Student: The target is Lsr2 from Streptomyces: MARMTRTVIDYTDDMTGLPIDECDVDKLFFSIDGASFKMDTHSDLANEIRELLARAAANAEQVYYQPQAPAPTPRKRTNPERSRLLKIIRNWAKTNNLPCTDTGRIPHDIVTAFRKANPGVDMKPYDQS

The starting minibinder is: SMLEEYARDLAAFLRRLRRLIDEMEKRASSGKLRENIRNNKAFYAAFYREYEKVMAKIERENS

Computed backbone of the complex, before any changes:
């Protein structure tokens, strides 16, 4: 018999261990309470989990977003988040053979190139200085 | 309240997930199934911690 190549992908529900049809498979990737999860599961169960996650996010956001900044420490000029971001930008510039010093101000052209190449990176720590 | 409704839904989900884990353990005959059980237990633990936090908030608000 000539080998007919038919892609048969057997999907197993990561939650139940049972087979599921390809058209019913949904892929979840999420984090809750500091733990990250990835699973393929039936779309019905995936949607239920999404609803629970949305409510977790809404409750956490409401509680923590309250500007209760009883932050006894005023925001100091030394921003560890900014420092970490600057190191990331400098390392990227090195990898891309862009002229960038190890200290001092990062040239505007390099920051602009970094933003364009890395649109998913949060630049708030840089922009707030 | 919305927080109490969330706690109720979390508890119901956790009960179903616990039952699922128990049923899977009865059938645990392969490494893949044991891996699924391990992941479900981690999942259960994470959502159980969320449930505990929600219940603590409810108790504080009621006291």
């Amino acid at each position: 018999m000539a080998r007919m190549t038919r892609t048969v992908i057997d999907y197993t529900d990561d939650m139940t261990g049972l087979p599921i049809d390809e058209c019913d498979v949904d892929k979840l990737f999420f984090s809750i309470d500091g733990a990250s999860f990835k699973m393929d599961t039936h779309s019905d169960l995936a949607n239920e989990i999404r609803e629970l996650l949305a409510r977790a996010a809404a409750n956490a956001e409401q509680v923590y977003y309250q500007p209760q900044a009883p932050a006894p420490t005023p925001r100091k000029r030394t921003n560890p988040e900014r420092s970490r971001l600057l190191k990331i930008i400098r390392n990227w510039a090195k990898t891309n053979n862009l002229p960038c010093t190890d200290t001092g101000r990062i040239p505007h052209d390099i920051v602009t190139a970094f933003r364009k190449a890395n649109p998913g990176v949060d630049m708030k720590p840089y922009d707030q200085s | 309240s919305m927080l109490e409704e969330y706690a109720r839904d979390l508890a119901a989900f956790l009960r179903r997930l616990r039952r699922l884990i128990d049923e899977m353990e009865k059938r645990a005959s392969s490494g893949k199934l044991r891996e699924n059980i391990r992941n479900n237990k981690a999942f259960y633990a994470a959502f159980y911690r969320e449930y505990e936090k929600v219940m603590a908030k409810i108790e504080r608000e009621n006291s």

All the structures and binding effects we discuss come from computation, not measurement.

In F43I, the binder's Phe43, on its second helix, starts out against the target's Met15, Phe30, Phe37, Met39 and Ile49. Is this mutant predicted to lose affinity?

Tutor: No, it gains predicted affinity and becomes the template. Ile43 keeps the target's Phe30, Phe37 and Met39, while the binder's Met24, Asn36 and Ala42 pick up contacts. A smaller hydrophobic side chain may let the binder settle closer.

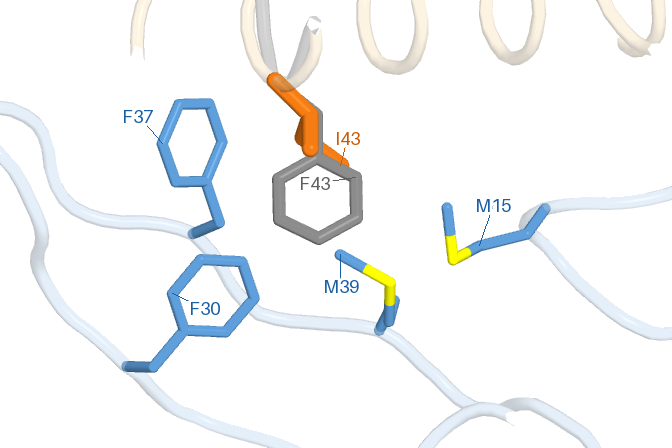
F43I near the target's Met15, Phe30, Phe37 and Met39, with the old binder laid onto the new pose; the old side chain is gray, the new one orange and target residues blue. Throughout, dashed lines are the polar contacts of just the one model drawn; a bond that most other predictions lack is treated as absent in the text.

Student: In E5D/L10R/L20F/E61A, the binder's Glu5 grazes the target's Arg55, while Leu10 and Leu20 rest on the target's Leu52 and Thr16. The binder's Glu61 has no lasting contact. Is this a predicted improvement on the template?

Tutor: No, a large step backward, with no reliable binding pose. Arginine may put a charge against the target's greasy Leu52, but any of the mutations could contribute.

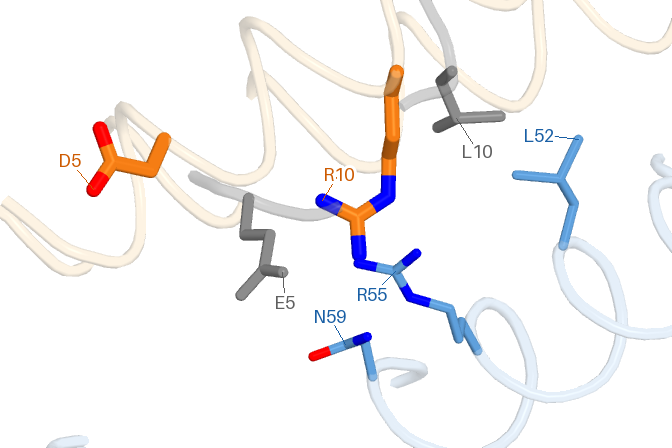
L10R and E5D laid onto the template's pose, by the target's Leu52, Arg55 and Asn59.

Student: L10M/R16P/L20F/R60K changes the same leucines, along with the binder's Arg16, which forms a salt bridge to the target's Glu48, and Arg60, which has no steady partner. How is predicted binding affected?

Tutor: Very negatively, and the pose is uncertain. Proline cannot form that salt bridge and tends to break helices, so it is a suspect, though it isn't tested alone.

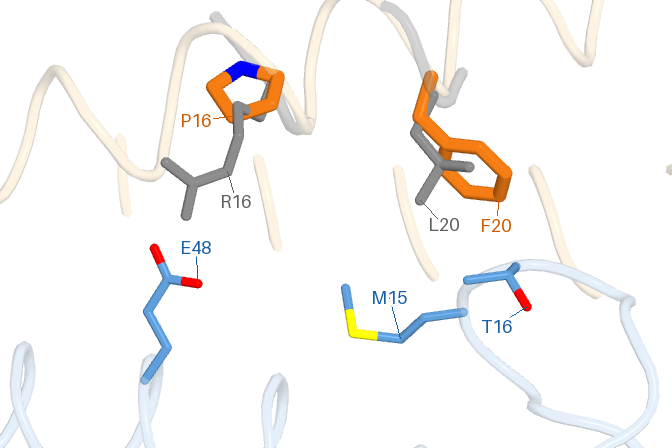
L20F and R16P laid onto the template's pose, by the target's Met15, Thr16 and Glu48.

Student: K53H replaces a binder lysine that pairs with the target's Asp33. Does the model show a loss of affinity?

Tutor: No, predicted affinity is about the same, and the template stays. The shorter, mostly neutral histidine makes no steady contact, which suggests this salt bridge adds little.

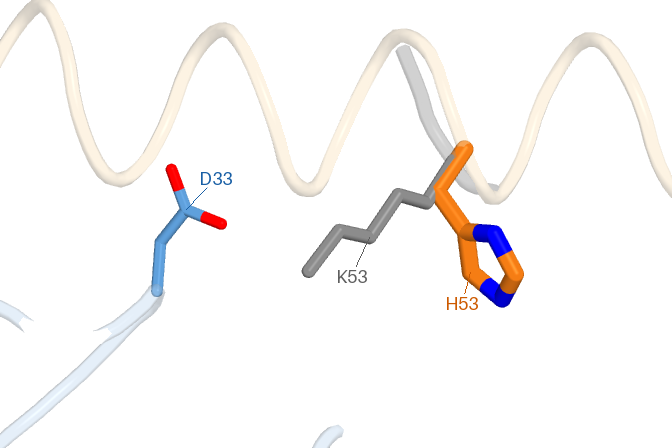
K53H beside the target's Asp33.

Student: Y6W is on the first helix. The binder's Tyr6 lies against the target's Leu52, Arg55, Ala56 and Asn59 and hydrogen bonds to the backbone of Leu52 and Ala56. Is the mutant expected to beat the template?

Tutor: No, it falls far behind. Trp6 still touches the target's Leu52 and Ala56, but the hydrogen bonds disappear and contacts shift elsewhere. The larger ring, lacking a hydroxyl, probably cannot sit as tyrosine does.

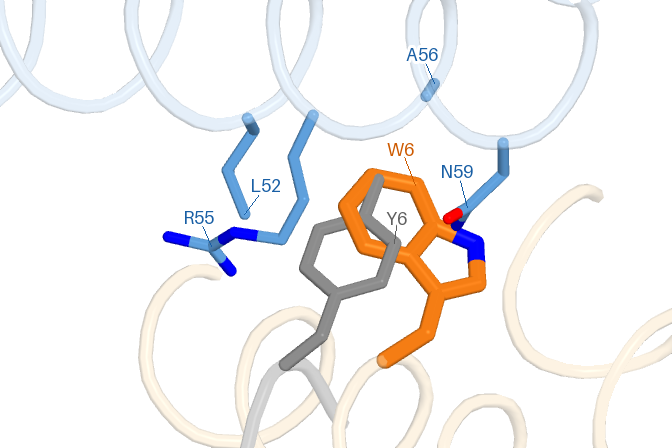
Y6W among the target's Leu52, Arg55, Ala56 and Asn59.

Student: The binder's Phe47 nestles among the target's Phe30, Ile32, Ile49, Leu52 and Leu53. What does F47M do to modelled binding?

Tutor: It weakens it. Met47 only brushes the target's Ile32 and Leu53. Methionine is hydrophobic, but its thin, flexible chain seems to fill this space less well than a ring.

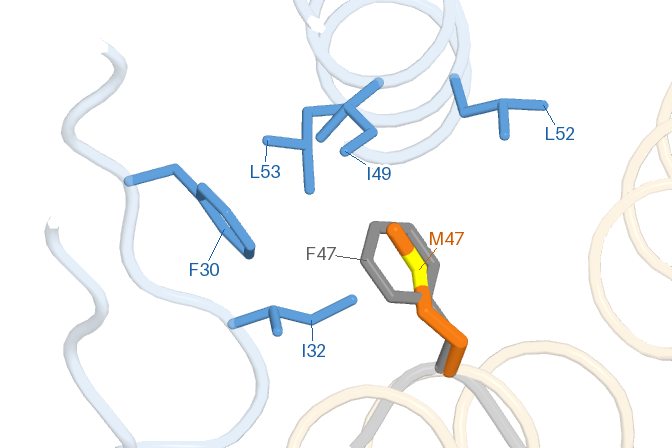
F47M among the target's Phe30, Ile32, Ile49, Leu52 and Leu53.

Student: In E5A/L20F/M24H/N40Q, the binder's Glu5 is barely in reach of the target's Arg55. Its Leu20 and Met24 cover the target's Thr16, with Met24 also on Met15, and its Asn40 hydrogen bonds to the Met15 backbone. Is affinity predicted to drop?

Tutor: Yes, sharply, and no dependable pose emerges. Most of these mutations face one target loop and may spoil the fit there. L20F has appeared in each multiple mutant so far, but never alone, so its role is unclear.

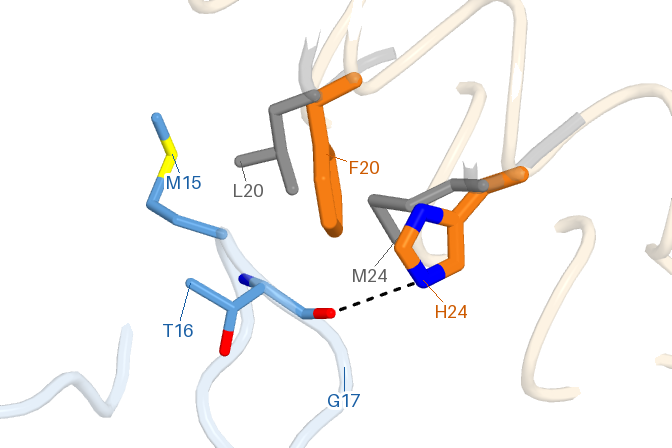
L20F and M24H by the target's Met15, Thr16 and Gly17.

Student: F47L puts leucine in place of the binder ring that lies between the target's Phe30, Ile32 and neighboring helix. Does it improve on the template in the predictions?

Tutor: No, it is much worse, and the binder has no convincing placement. As with methionine, being hydrophobic seems insufficient without phenylalanine's size and flat shape.

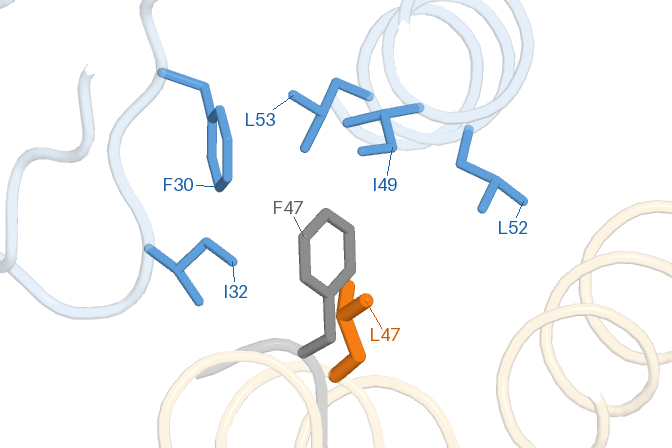
F47L with the target's Phe30, Ile32, Ile49, Leu52 and Leu53.

Student: The binder's Asp9 makes a salt bridge with the target's Arg55. How does D9I affect computed binding?

Tutor: Negatively. Ile9 leans on the target's Leu52 and Arg55, and the binder's Glu5 takes over the salt bridge, but Tyr6 loses its backbone hydrogen bonds. Aspartate may help hold this helix where the tyrosine can make them.

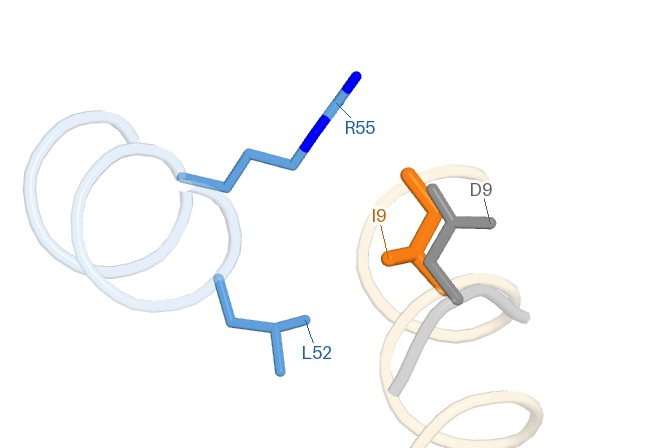
D9I next to the target's Leu52 and Arg55.

Student: F13N replaces a binder ring resting on the target's Ile49 and Leu52. Is affinity expected to fall?

Tutor: Yes, steeply, and the model cannot place the binder with confidence. A small, polar asparagine probably covers those hydrophobic side chains poorly.

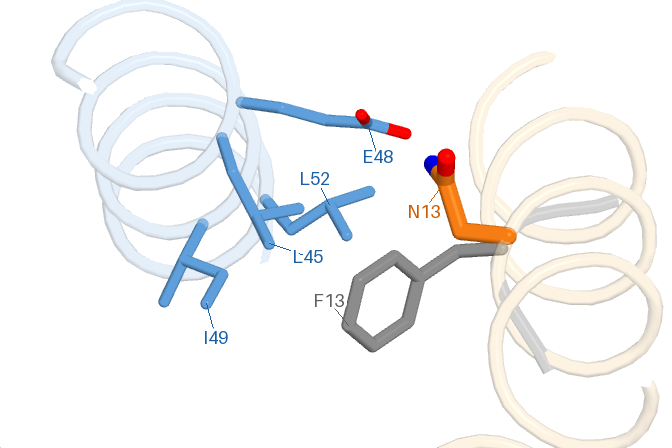
F13N laid onto the template's pose, by the target's Leu45, Glu48, Ile49 and Leu52.

Student: In M2E/L10D/F13W/N39H, the binder's Met2 and Asn39 only skim the target's Arg55 and Phe37, respectively. Its Leu10 and Phe13 share the target's Leu52, and Phe13 also meets Ile49. Is this a predicted advance?

Tutor: No, a major setback, without a trustworthy pose. Aspartate brings charge to a hydrophobic surface and tryptophan may crowd it, but their effects can't be separated from the rest.

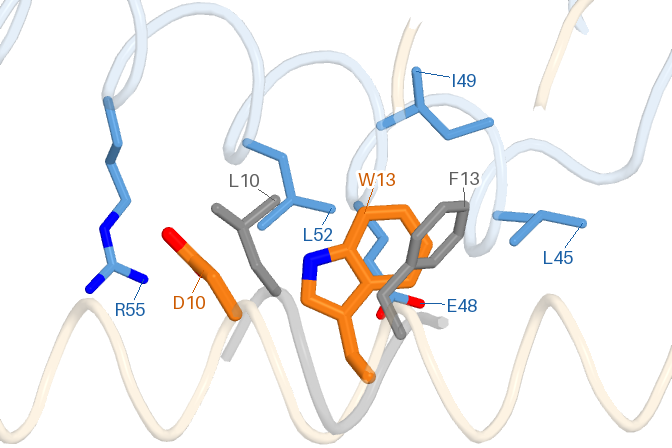
F13W and L10D laid onto the template's pose, by the target's Leu45, Glu48, Ile49, Leu52 and Arg55.

Student: With F47D, aspartate replaces the binder phenylalanine in the pocket around the target's Phe30, Ile32 and Leu53. What happens to predicted binding?

Tutor: It suffers badly, and no pose is reliable. Aspartate lacks the ring's bulk, and burying its charge among hydrophobic residues is likely to be costly.

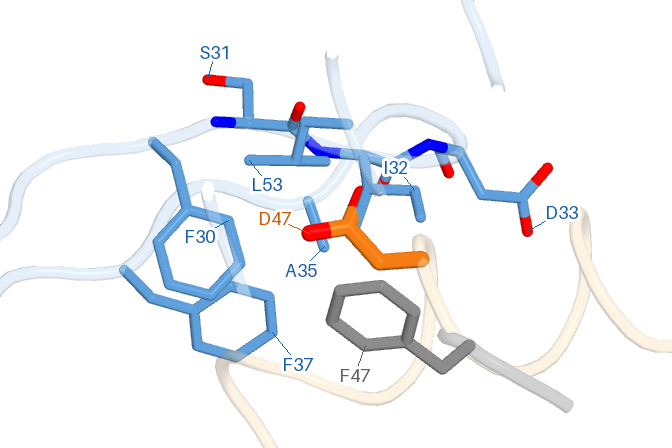
F47D laid onto the template's pose, near the target's Phe30, Ile32, Asp33, Phe37 and Leu53.

Student: E50I changes a binder glutamate lying against the target's Ile32 and Ala56. Does it cost predicted affinity?

Tutor: No, predicted affinity rises, and this is the new template. Ile50 touches the same residues, and the binder even sheds minor contacts elsewhere. The likely gain is chemical: a nonpolar side chain suits these nonpolar partners better than a charged one.

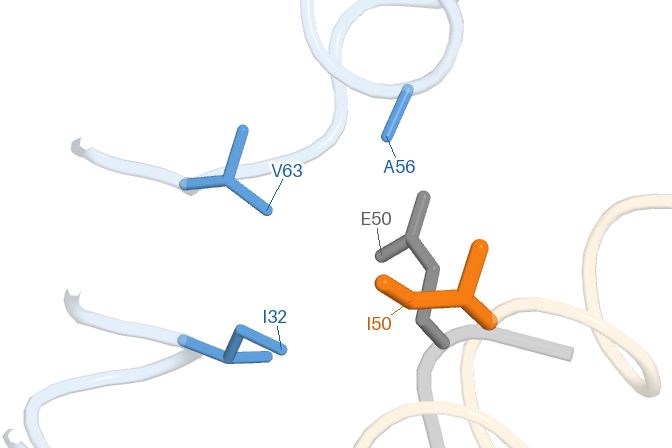
E50I by the target's Ile32, Ala56 and Val63.

Student: In this template, the binder's Tyr6 still contacts the target's Leu52, Arg55 and Ala56 and keeps its backbone hydrogen bonds. Is Y6S modelled as an improvement?

Tutor: No, a step backward. Ser6 hardly reaches the target's Arg55 and Asn59. It has a hydroxyl, but is presumably too short to deliver it to the same backbone.

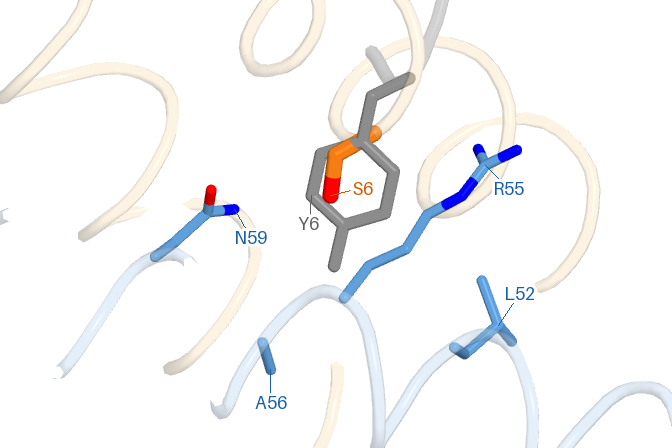
Y6S near the target's Leu52, Arg55, Ala56 and Asn59.

Student: Y6Q puts a longer polar side chain in place of that tyrosine on the target's helix. How does predicted binding respond?

Tutor: It declines. Gln6 lies against the target's Arg55 and hydrogen bonds to Asn59, but misses the backbone of Leu52 and Ala56. All the replacements suggest that tyrosine's combination of ring and hydroxyl matters.

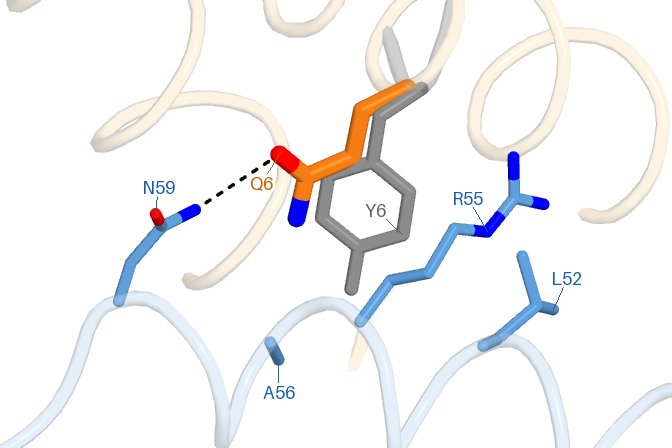
Y6Q beside the target's Leu52, Arg55, Ala56 and Asn59.

Student: In M24Y/N36Q/Y48M/K53R, the binder's Met24 touches the target's Met15 and Thr16, and its Asn36 touches Asp14 and hydrogen bonds to that backbone. The binder's Tyr48 has no regular partner, and its Lys53 now pairs with the target's Glu61. Is affinity predicted to be lost?

Tutor: No, the model shows a gain, making this the template. Tyr24 extends to the target's Gly17, and Arg53 bridges to both the target's Asp33 and Glu61. Gln36 stays on Asp14 without the hydrogen bond, and Met48 makes no steady contact. Wider loop coverage and extra charge pairing could both help, but no single mutation can be credited.

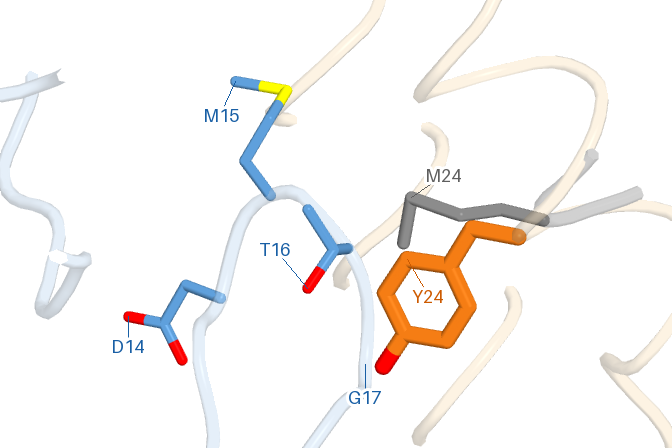
M24Y against the target's Asp14, Met15, Thr16 and Gly17.

Student: The binder's Phe13 now contacts the target's Glu48, Ile49 and Leu52. Is F13H expected to do better than the template?

Tutor: No, it does worse. His13 keeps those neighbors and adds a hydrogen bond to the target's Glu48, but the binder's Phe47 and Ile50 lose some packing. As with asparagine, polarity probably suits this spot poorly.

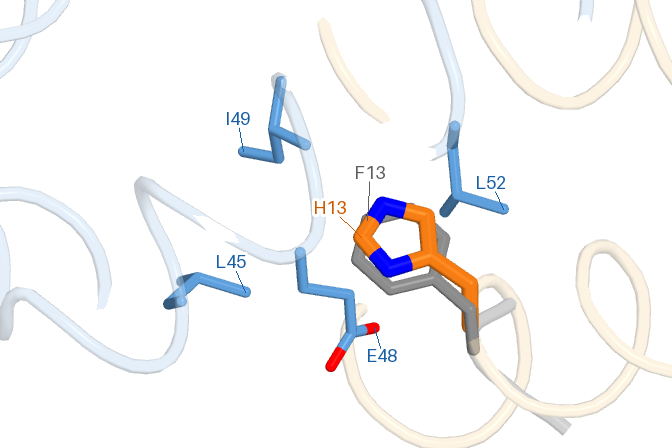
F13H by the target's Leu45, Glu48, Ile49 and Leu52.

Student: In L17V/I43L/R49N/I50W, the binder's Leu17 sits on the target's Met15, and Ile43 on the target's Phe30 and Phe37. The binder's Arg49 pairs with the target's Asp33, and Ile50 meets the target's Ile32, Ala56 and Glu61. What is the predicted effect on binding?

Tutor: It weakens. Leu43 adds the target's Met15, and Trp50 trades Glu61 for Tyr64. However, Val17 nearly loses Met15, and Asn49 offers Asp33 a hydrogen bond in place of a salt bridge. Those losses may outweigh the additions, though the cause isn't isolated.

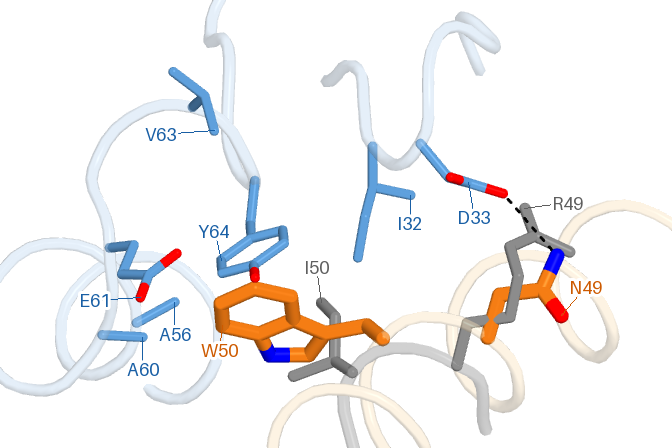
I50W and R49N near the target's Ile32, Asp33, Ala56, Glu61 and Tyr64.

Student: E5A/Y6Q/R16H/R27A alters the binder's Glu5 and Tyr6, both by the target's Arg55, and Arg16, which pairs with the target's Glu48. It also removes the binder's Arg27, which touches the target's Leu18 and hydrogen bonds to the Thr16 backbone. Does predicted affinity fall?

Tutor: Yes, by a lot, leaving the pose in doubt. Y6Q was already unfavorable alone, and changing both arginines may loosen the first helix further along its length.

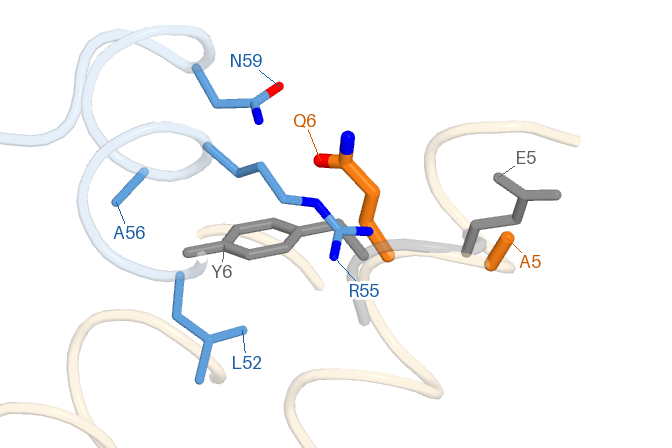
Y6Q and E5A laid onto the template's pose, by the target's Leu52, Arg55, Ala56 and Asn59.

Student: Which design is best overall?

Tutor: The template carrying M24Y/N36Q/F43I/Y48M/E50I/K53R. It is predicted to bind far better than the start, with a confidently modelled interface.

Its sequence is: SMLEEYARDLAAFLRRLRRLIDEYEKRASSGKLREQIRNNKAIYAAFMRIYERVMAKIERENS

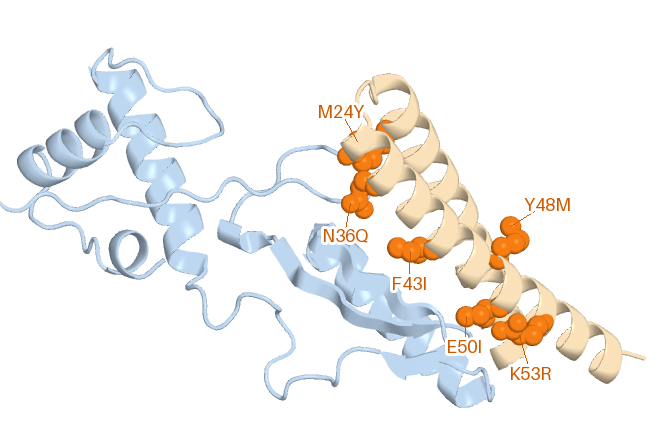
The final complex, with the target pale blue, the binder pale orange and side chains that differ from the start as orange spheres.

Student: What does this target want from a binder?

Tutor: The predictions favor well-fitted hydrophobic side chains over the patch formed by its strands and helix. On the binder, that means Phe47 among the target's Phe30, Ile32, Ile49 and Leu53, and Phe13 on the target's Ile49 and Leu52. Isoleucine is preferred to phenylalanine at binder position 43 and to glutamate at 50. Tyr6 supplies both a ring and hydrogen bonds to the target's backbone.

Around this core, the favored design pairs its Asp9 with the target's Arg55, and its Arg16, Arg49 and Arg53 with the target's Glu48, Asp33 and Glu61. Its Leu17, Leu20, Tyr24 and Arg27 cover the target loop around Met15 and Thr16. Support for the arginines and loop contacts is less direct, coming from structures and combined mutations.

The predictions argue against polar residues at binder position 13, smaller or charged ones at 47, replacing Tyr6, and trading Asp9 for a hydrophobic residue. A new hydrogen bond or contact is not expected to help if it disturbs the fit of these anchors.